A protein surface that combines a greasy patch with a charged rim poses two chemical problems at once. A binder has to cover the nonpolar side chains with a matching shape, and it has to do so without stranding charged groups away from water. The site considered here, on ATP synthase subunit delta from Peptococcus, is such a surface, built mostly from helices.

The target sequence, which may be one domain of the protein, is: MRDMKLAKRYAQALMSLSDKAEEREAVAQDFELVIDTFHKNEELSAVYTGVQFSNVDKKAVVRKIFDDTISTEMLHFLLLLVDKSRTAYIFDIYAAFQQLMDEMRGIVDMTLETAFALDDASFERVREHLSQASGKNVRLSVTVNPELICGVKVRYGDYIIDSSVKARLEALRATMVQGHKQTEVRDN

The starting design is a 65-residue minibinder: MKKKKKKKKRRKKKKKKIFFKEFFVSFKLYLKLLELSIEDGDEEEEEFIEELIIRLNAKFIKFLN

Folding the sequences together gives this model.
């Protein structure tokens, strides 16, 4: 669809302003701040995205709110969207930008459903196990479902892995570990 | 009177510094958007971006004079 393609194009342009990862992270933090501000202030969001307000008014509001709180890069990106009459796309652009950042970070989202809340140590062990299994940097969310008597469910995009599938994967992994016992001692 | 002249001169220097920062950021954004629009074959976007670049250059020349 043209709108999703435009959103990605603008997100790519914003990301291109920064050559270093730390600079890109700073722009990402600025973008999050802008979006959070729009969510917390419906009047501001309506002025920025609304067709009934002039470009001069929109730019004045953007500068008044953000000039001292975000980078020149992010500020001018907001002003560019005003000039291009693309302010209505700001949330779609943010979603595309976040996806591009996740791709650069090797991050995937996974949802874990458990019978009981996990403590911090168990959460991290599960996150690391899933990261090893997927080869990605897992961003883990946990949902407690008391209907699960003993076990877990993992959602990875459209895939769902439950405790029975996990037990089969663990058994397969144990077979592979058995084959590496002599070399595992050497790898330490 | 001296105070008023000095304050006006400092505001002009600050305004000039801000203008150069804004110009270069905008120029980079417009060039990248033009490049991506050409790659996508989006002629309407190409035309809009080219117009923005022309206006940006005119602002730059006017500011230097």
């Amino acid at each position: 669809m043209r709108d999703m393609k435009l959103a990605k194009r603008y997100a790519q342009a914003l990301m291109s302003l920064s050559d270093k990862a730390e600079e890109r992270e700073a722009v990402a933090q600025d973008f999050e701040l802008v979006i959070d501000t729009f969510h917390k202030n419906e009047e501001l969001s309506a002025v920025y995205t609304g067709v009934q307000f002039s470009n001069v008014d929109k730019k004045a509001v953007v500068r008044k709110i953000f000039d001292d709180t975000i980078s020149t890069e992010m500020l001018h990106f907001l002003l560019l969207l005003v000039d291009k009459s693309r302010t209505a796309y700001i949330f779609d652009i943010y979603a595309a930008f976040q996806q591009l950042m996740d791709e650069m970070r090797g991050i995937v989202d996974m949802t874990l459903e458990t019978a009981f809340a996990l403590d911090d140590a168990s959460f991290e062990r599960v996150r690391e196990h899933l990261s090893q299994a997927s080869g990605k940097n897992v961003r883990l969310s946990v949902t407690v479902n008391p209907e699960l008597i003993c076990g877990v469910k993992v959602r990875y995009g459209d895939y769902i892995i439950d405790s029975s599938v996990k037990a089969r994967l663990e058994a397969l992994r144990a077979t592979m570990v058995q084959g590496h016992k002599q070399t595992e001692v050497r790898d330490n | 009177m001296k105070k008023k002249k000095k304050k006006k001169k400092r505001r002009k220097k600050k305004k000039k510094k801000i203008f150069f920062k804004e110009f270069f950021v905008s120029f980079k954004l417009y060039l990248k958007l033009l490049e991506l629009s050409i790659e996508d074959g989006d002629e309407e976007e190409e035309e809009f971006i080219e117009e923005l670049i022309i206006r940006l250059n005119a602002k730059f020349i006017k500011f230097l004079n």

All the structures and outcomes that follow are computed predictions, not laboratory measurements. Each design is made from the best so far, called the current lead, and compared with it.

The first design changes binder leucine 31 to serine, aspartate 40 to glutamate and glutamate 45 to aspartate. Together these mutations are expected to help, and the design becomes the current lead. Position 31, in the binder's first helix, makes no lasting contact with the target in either form. Further along that helix, position 40 keeps its salt bridge to target Arg9 but stops packing against Arg9 and Lys5. In the second helix, position 45 trades a hydrogen bond to target Tyr10 for a salt bridge to Arg9, while still pairing with Lys84 and Arg86.

Elsewhere, binder Lys21 gains a salt bridge to target Glu73, binder Lys28 gains a hydrogen bond to the backbone of target Leu17, and binder Glu22 loses its salt bridge to target Arg63. The shorter acid at 45 may sit better among the target's positive charges, but no single mutation can take the credit.

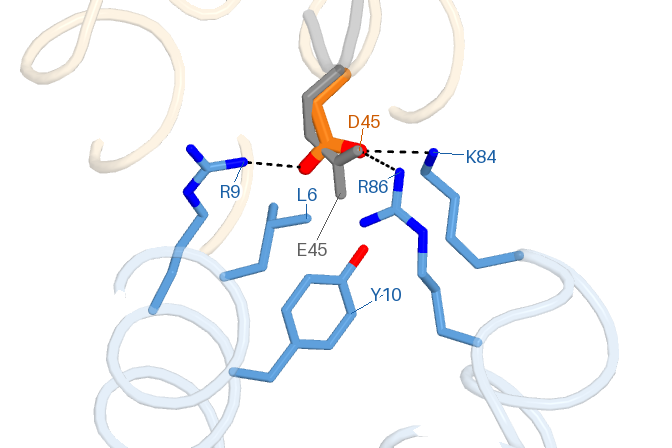
Glutamate 45 to aspartate beside target Arg9, Tyr10, Lys84 and Arg86, with the old side chain in gray, the new one in orange and target residues in blue. These views use one predicted model apiece and draw its polar contacts as dashes; the description keeps to bonds found in a majority of the models.

Next come leucine 33 to methionine and aspartate 42 to threonine, a pair expected to hurt badly. In the current lead, Leu33 of the first helix rests against target Arg9, Tyr10, Ala13 and Leu80, while Asp42, in the loop between the binder's helices, forms salt bridges with target Arg2 and Arg9. The mutant cannot be placed reliably on the target, so its contacts are unknown. Either methionine's greater flexibility or the loss of the loop's charge could be responsible, and neither mutation is kept.

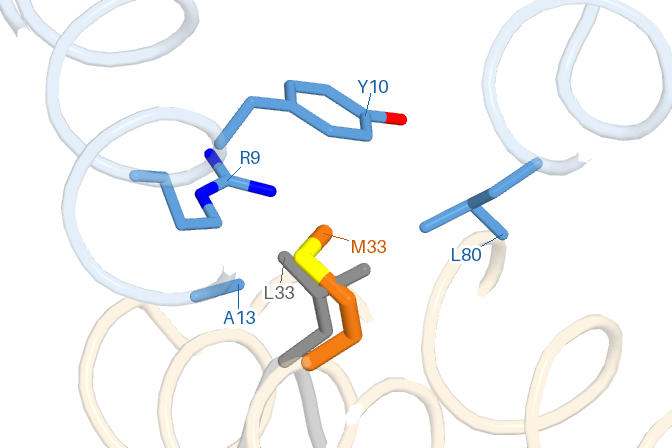
Leucine 33 to methionine, with target Arg9, Tyr10, Ala13 and Leu80.

Changing serine 37 to threonine is expected to make little difference. Both residues offer a hydroxyl from the first helix that hydrogen bonds to target Arg9. Threonine, with its extra methyl group, also packs against that arginine, but the added contact brings no evident benefit. Serine stays.

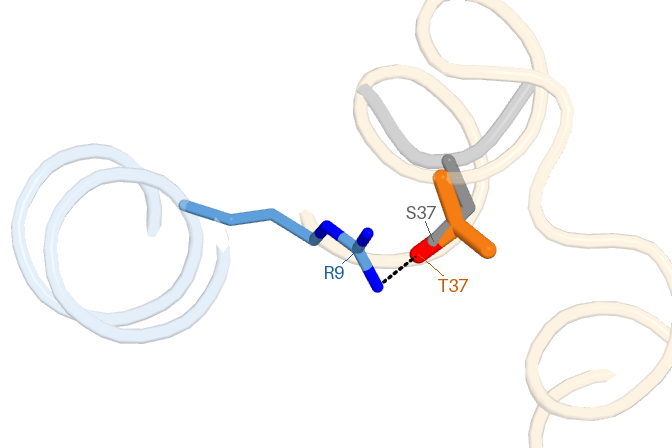
Serine 37 to threonine, next to target Arg9.

Glutamate 22 to lysine is expected to hurt, and it is dropped. This first-helix position lies against target His76 before and after, so the contacts alone do not explain the result. One possibility is that a positive charge is unwelcome near target Arg63, which pairs with Glu22 in the starting design.

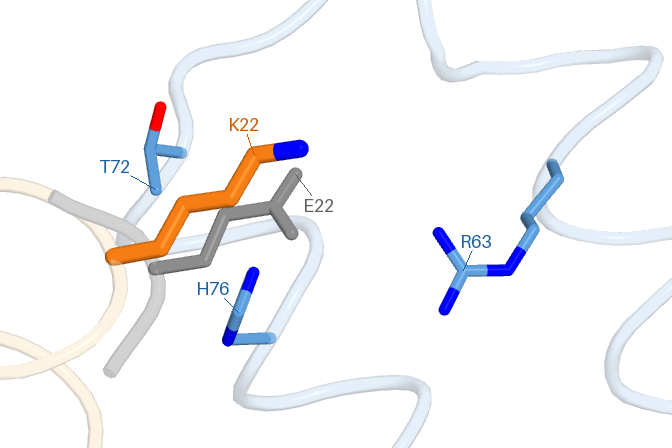
Glutamate 22 to lysine, with target Arg63, Thr72 and His76.

Another design takes leucine 36 to isoleucine, and the expectation is that it hurts. Leu36, in the first helix, packs against target Arg9. Isoleucine keeps that contact and adds target Gln12, while binder Glu40 comes to rest on target Lys5. These gains do not account for a poorer design. Isoleucine branches at the beta carbon, next to the backbone, and generally suits a helix less well than leucine, which may be the cost here. The current lead keeps Leu36.

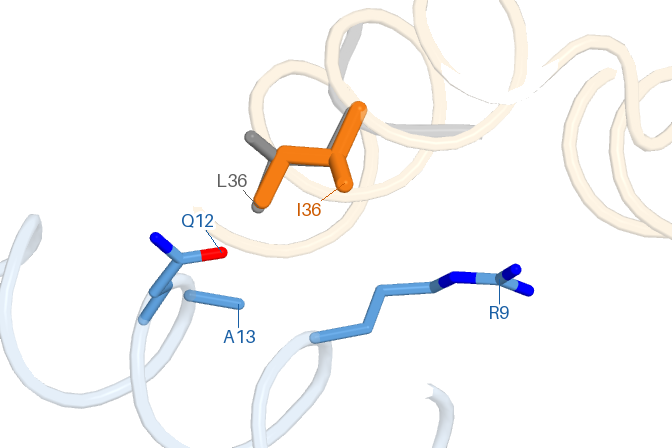
Leucine 36 to isoleucine, near target Arg9, Gln12 and Ala13.

With glutamate 22 to valine, the expected effect is about neutral, and the current lead stands. Valine still touches target His76, although binder Ser26 loses its hydrogen bond to that histidine. Since an uncharged residue is tolerated, the acid at 22 appears dispensable. The trouble with lysine is then more likely the positive charge it brings than the negative charge it removes.

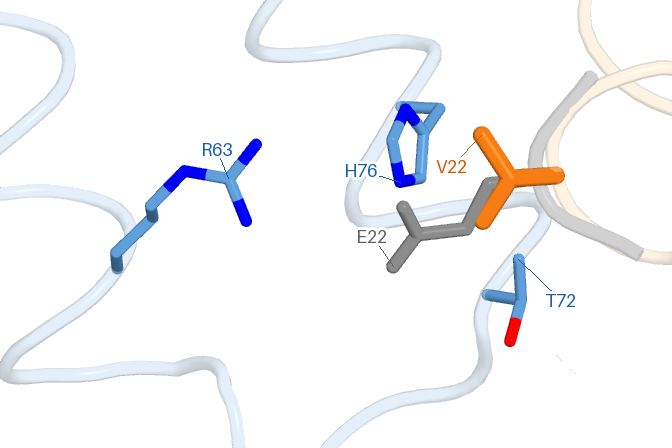
Glutamate 22 to valine, with target Arg63, Thr72 and His76.

Combining glutamate 22 to leucine with aspartate 42 to glutamine is expected to hurt severely. No dependable complex emerges, and both mutations are discarded. Leucine could plausibly lie against target His76 as glutamate and valine do. Glutamine, being neutral, cannot reproduce the loop's salt bridges to target Arg2 and Arg9. Suspicion therefore falls on position 42, though a double mutation cannot settle the matter.

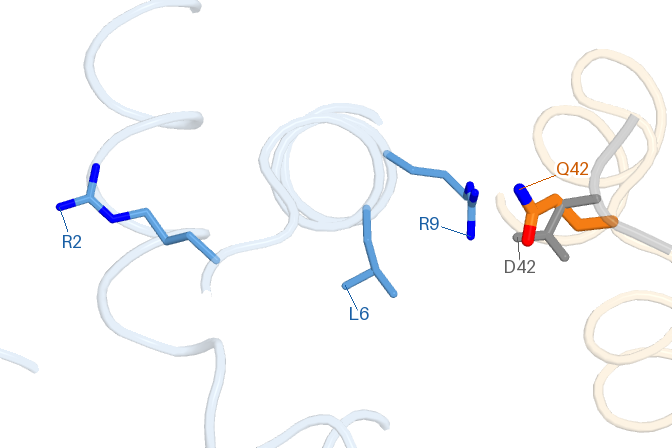
Aspartate 42 to glutamine, with target Arg2, Leu6 and Arg9.

Valine 25 to alanine is expected to hurt a great deal. In the current lead, Val25 extends from the first helix to pack against target Thr72 and Glu73; with alanine, the binder's position on the target becomes uncertain. Alanine is an excellent helix former, so lost packing is a likelier cause than a weakened helix. Valine is retained.

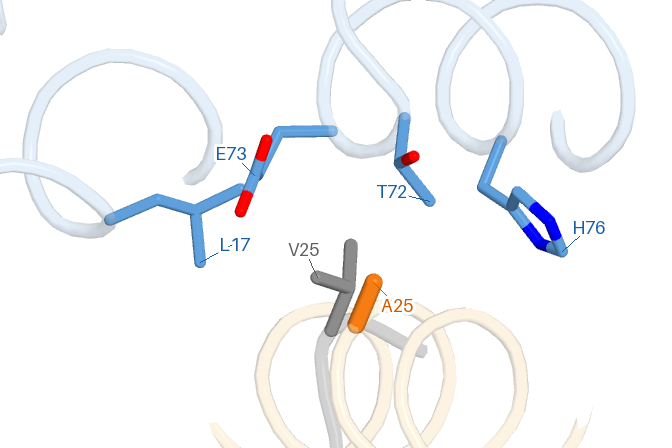
Valine 25 to alanine, among target Leu17, Thr72, Glu73 and His76.

One turn along the same helix, leucine 29 to isoleucine is also expected to hurt greatly. Leu29 sits in the target's nonpolar patch, against Ala13, Leu17, Phe77 and Leu80, and the isoleucine design finds no convincing placement. The two side chains are isomers, alike in size and greasiness, so the inference is that shape matters. Moving the branch toward the backbone probably spoils the fit, and leucine stays.

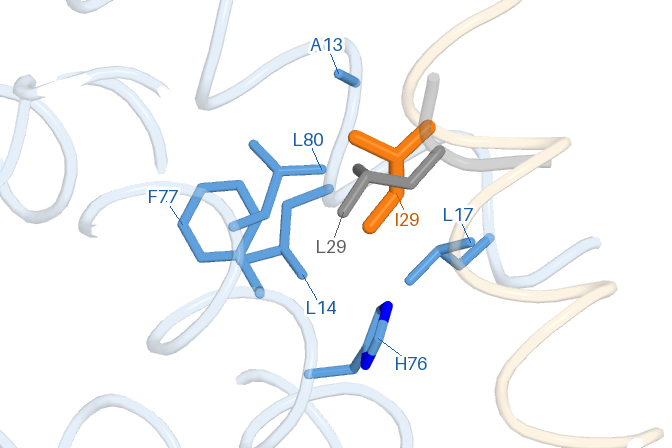
Leucine 29 to isoleucine, facing target Ala13, Leu17, Phe77 and Leu80.

Made on its own, aspartate 42 to glutamine is expected to hurt severely. Aspartate packs against target Arg9 and pairs with both Arg2 and Arg9, whereas the glutamine design yields no trustworthy contacts. This mutation is thus enough to account for the earlier result alongside leucine 22. It also suggests, without proving, that threonine 42 contributes to the poor showing of the methionine 33 design. The loop seems to need its short, negatively charged side chain, which is kept.

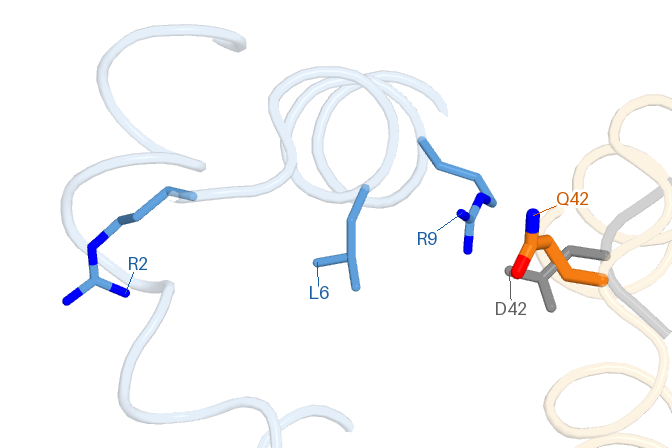
Aspartate 42 to glutamine, shown beside target Arg2, Leu6 and Arg9.

The next design pairs glutamate 40 to lysine with aspartate 45 to phenylalanine. It is expected to hurt heavily and is set aside. In the current lead both acids pair with target Arg9, and Asp45 also reaches Lys84 and Arg86. The mutant's arrangement is too uncertain to read, but it would present a like charge and an uncharged ring to this basic cluster. Either could do harm, and their shares cannot be separated.

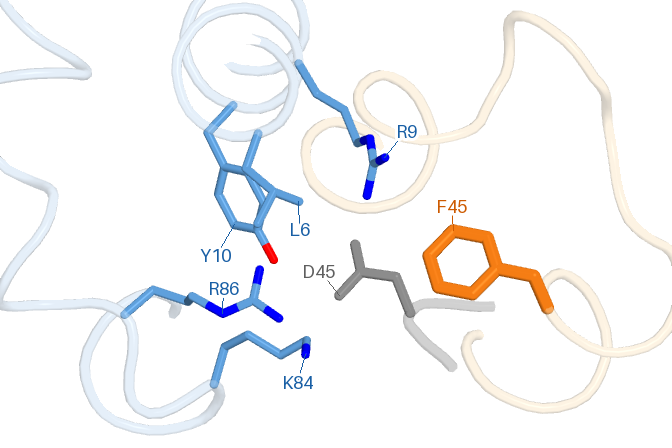
Aspartate 45 to phenylalanine, laid onto the earlier design's pose, with target Arg9, Tyr10, Lys84 and Arg86.

Glutamate 22 to proline, glutamate 44 to tyrosine and phenylalanine 48 to leucine arrive together, and are expected to hurt a great deal. Beforehand, Glu22 lies on target His76; in the second helix, Glu44 only grazes target Arg2, and Phe48 covers target Asp83 and Lys84. Afterward, there is no credible model of the complex. Proline lacks the backbone hydrogen that a helix uses for bonding, which makes it a natural suspect, but losing the ring at 48 or the charge at 44 may matter too. None is carried forward.

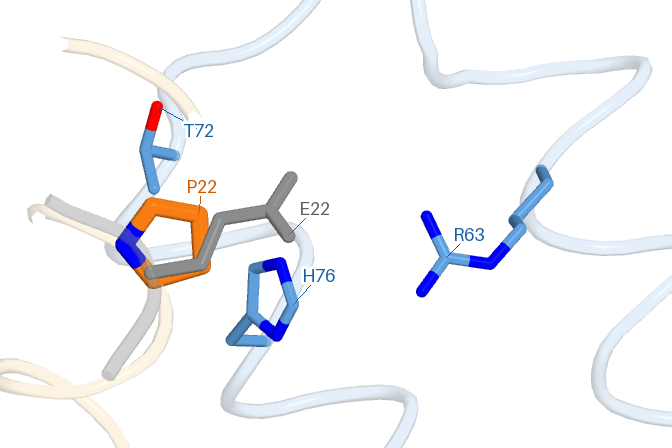
Glutamate 22 to proline, with target Arg63, Thr72 and His76.

Isoleucine 49 to tyrosine is expected to help, and this design takes over as the current lead. Ile49, in the second helix, has no consistent contact with the target. Tyrosine reaches across to pack against target Leu80 and hydrogen bond to target Tyr10. A long aromatic side chain with a polar tip seems well suited to this spot, where the nonpolar patch meets the charged rim.

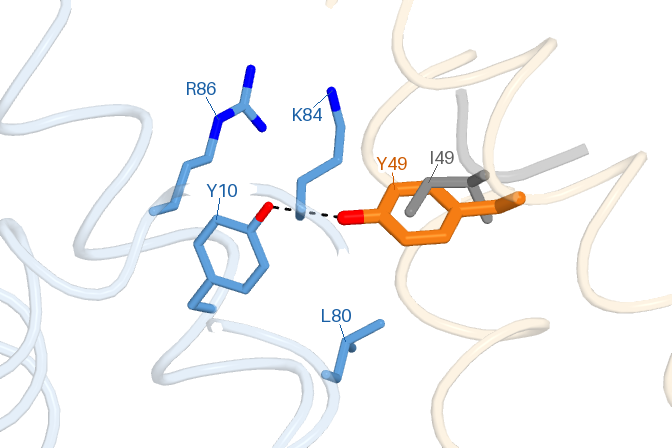
Isoleucine 49 to tyrosine, near target Tyr10, Leu80, Lys84 and Arg86.

Back in the first helix, serine 26 to asparagine is expected to help as well, and it joins the current lead. Serine hydrogen bonds to target His76. Asparagine preserves that bond and also packs against the histidine. The larger amide probably fills the gap more snugly while still giving the ring a polar partner.

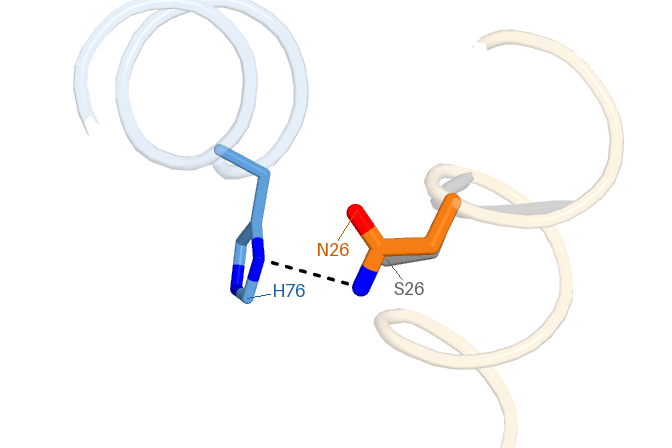
Serine 26 to asparagine, beside target His76.

For serine 37 to glutamate, the expectation is that it hurts. In this lead Ser37 only brushes target Arg9, whereas glutamate packs against it and forms a salt bridge. The neighbours shift, however. Binder Glu40 now packs against Arg9 but loses its salt bridge there and its contact with target Lys5, and binder Leu33 no longer touches Arg9. The new acid appears to compete for an arginine that is already well served, so serine remains.

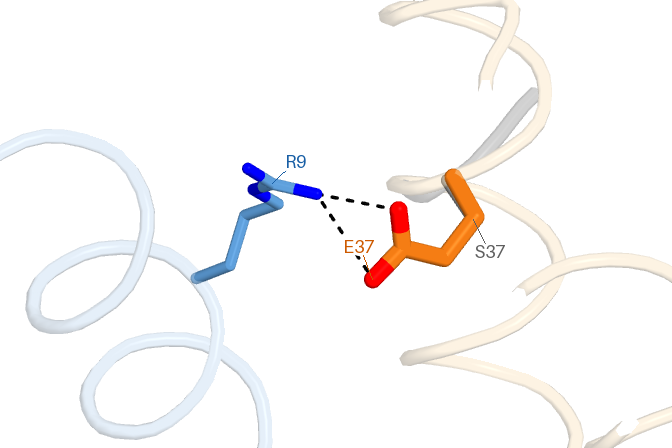
Serine 37 to glutamate, next to target Arg9.

Isoleucine 18 to glutamine and phenylalanine 24 to arginine, made together, are expected to help, and both are kept. Neither original residue, both in the first helix, holds a contact with the target. Gln18 merely skims target Thr72 and Arg24 has no stable partner, so contacts explain little. Replacing greasy side chains that are probably exposed with polar ones may favor the helix in its bound arrangement, but the individual contributions are unknown.

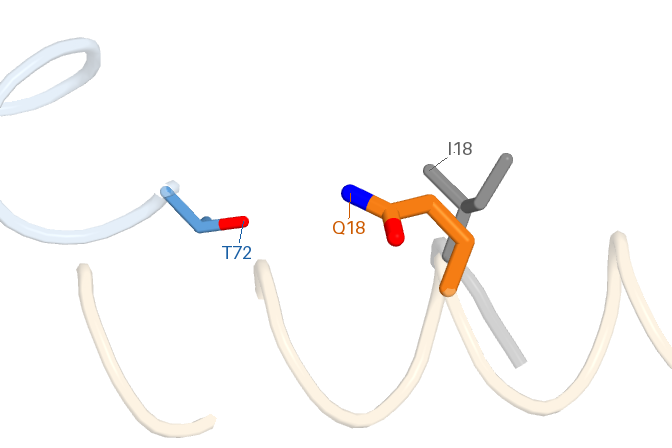
Isoleucine 18 to glutamine, near target Thr72.

Leucine 29 to phenylalanine is expected to hurt, and it is not adopted. The ring keeps leucine's contacts with target Ala13, Leu17, Phe77 and Leu80, and adds Leu14 and His76. Along the helix, though, binder Lys21 loses its salt bridge to target Glu73, Val25 leaves target Thr72, and Lys28 loses its hydrogen bond to the backbone of target Leu17. The extra bulk probably levers the helix out of place. Taken with the isoleucine result, this suggests a pocket that is selective for both size and shape.

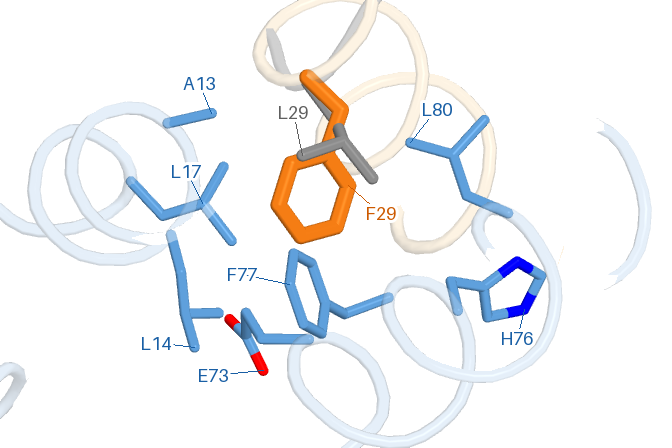
Leucine 29 to phenylalanine, among target Ala13, Leu14, Leu17, His76, Phe77 and Leu80.

The best design overall carries Gln18, Arg24, Asn26, Ser31, Glu40, Asp45 and Tyr49. It is predicted to be far better than the starting design, and its interface is modelled with confidence.

Its sequence is: MKKKKKKKKRRKKKKKKQFFKEFRVNFKLYSKLLELSIEEGDEEDEEFYEELIIRLNAKFIKFLN

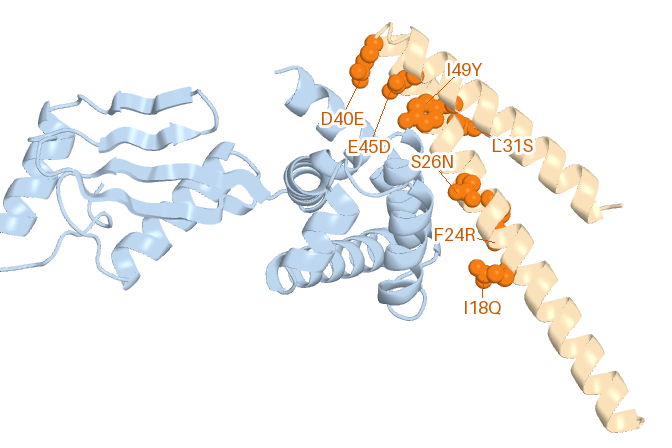
The whole final complex, with the target in pale blue, the binder in pale orange and the side chains that differ from the start as orange spheres.

The predictions favor a binder with a closely fitted nonpolar centre. Binder Leu29 lies on target Ala13, Leu17, Phe77 and Leu80, flanked by Val25 and Leu33, and leucine is preferred to isoleucine at 36. Around this centre they favor side chains that both pack and hydrogen bond: asparagine at 26 for target His76, and tyrosine at 49 for target Tyr10 and Leu80. Binder Phe48 covers target Asp83 and Lys84, though neither it nor Leu33 is tested alone. The target's basic cluster of Arg9, Lys84 and Arg86 is best met by acids at binder positions 40, 42 and 45, with the clearest evidence for aspartate at 42. Polar residues at 18 and 24 are favored as a pair.

The predictions argue against shrinking Val25, reshaping or enlarging Leu29, stripping the acids that face the basic cluster, and placing lysine, or probably proline, at 22. At 37 they prefer a small hydroxyl side chain to another acid competing for target Arg9. A new contact is best judged together with the existing contacts it displaces.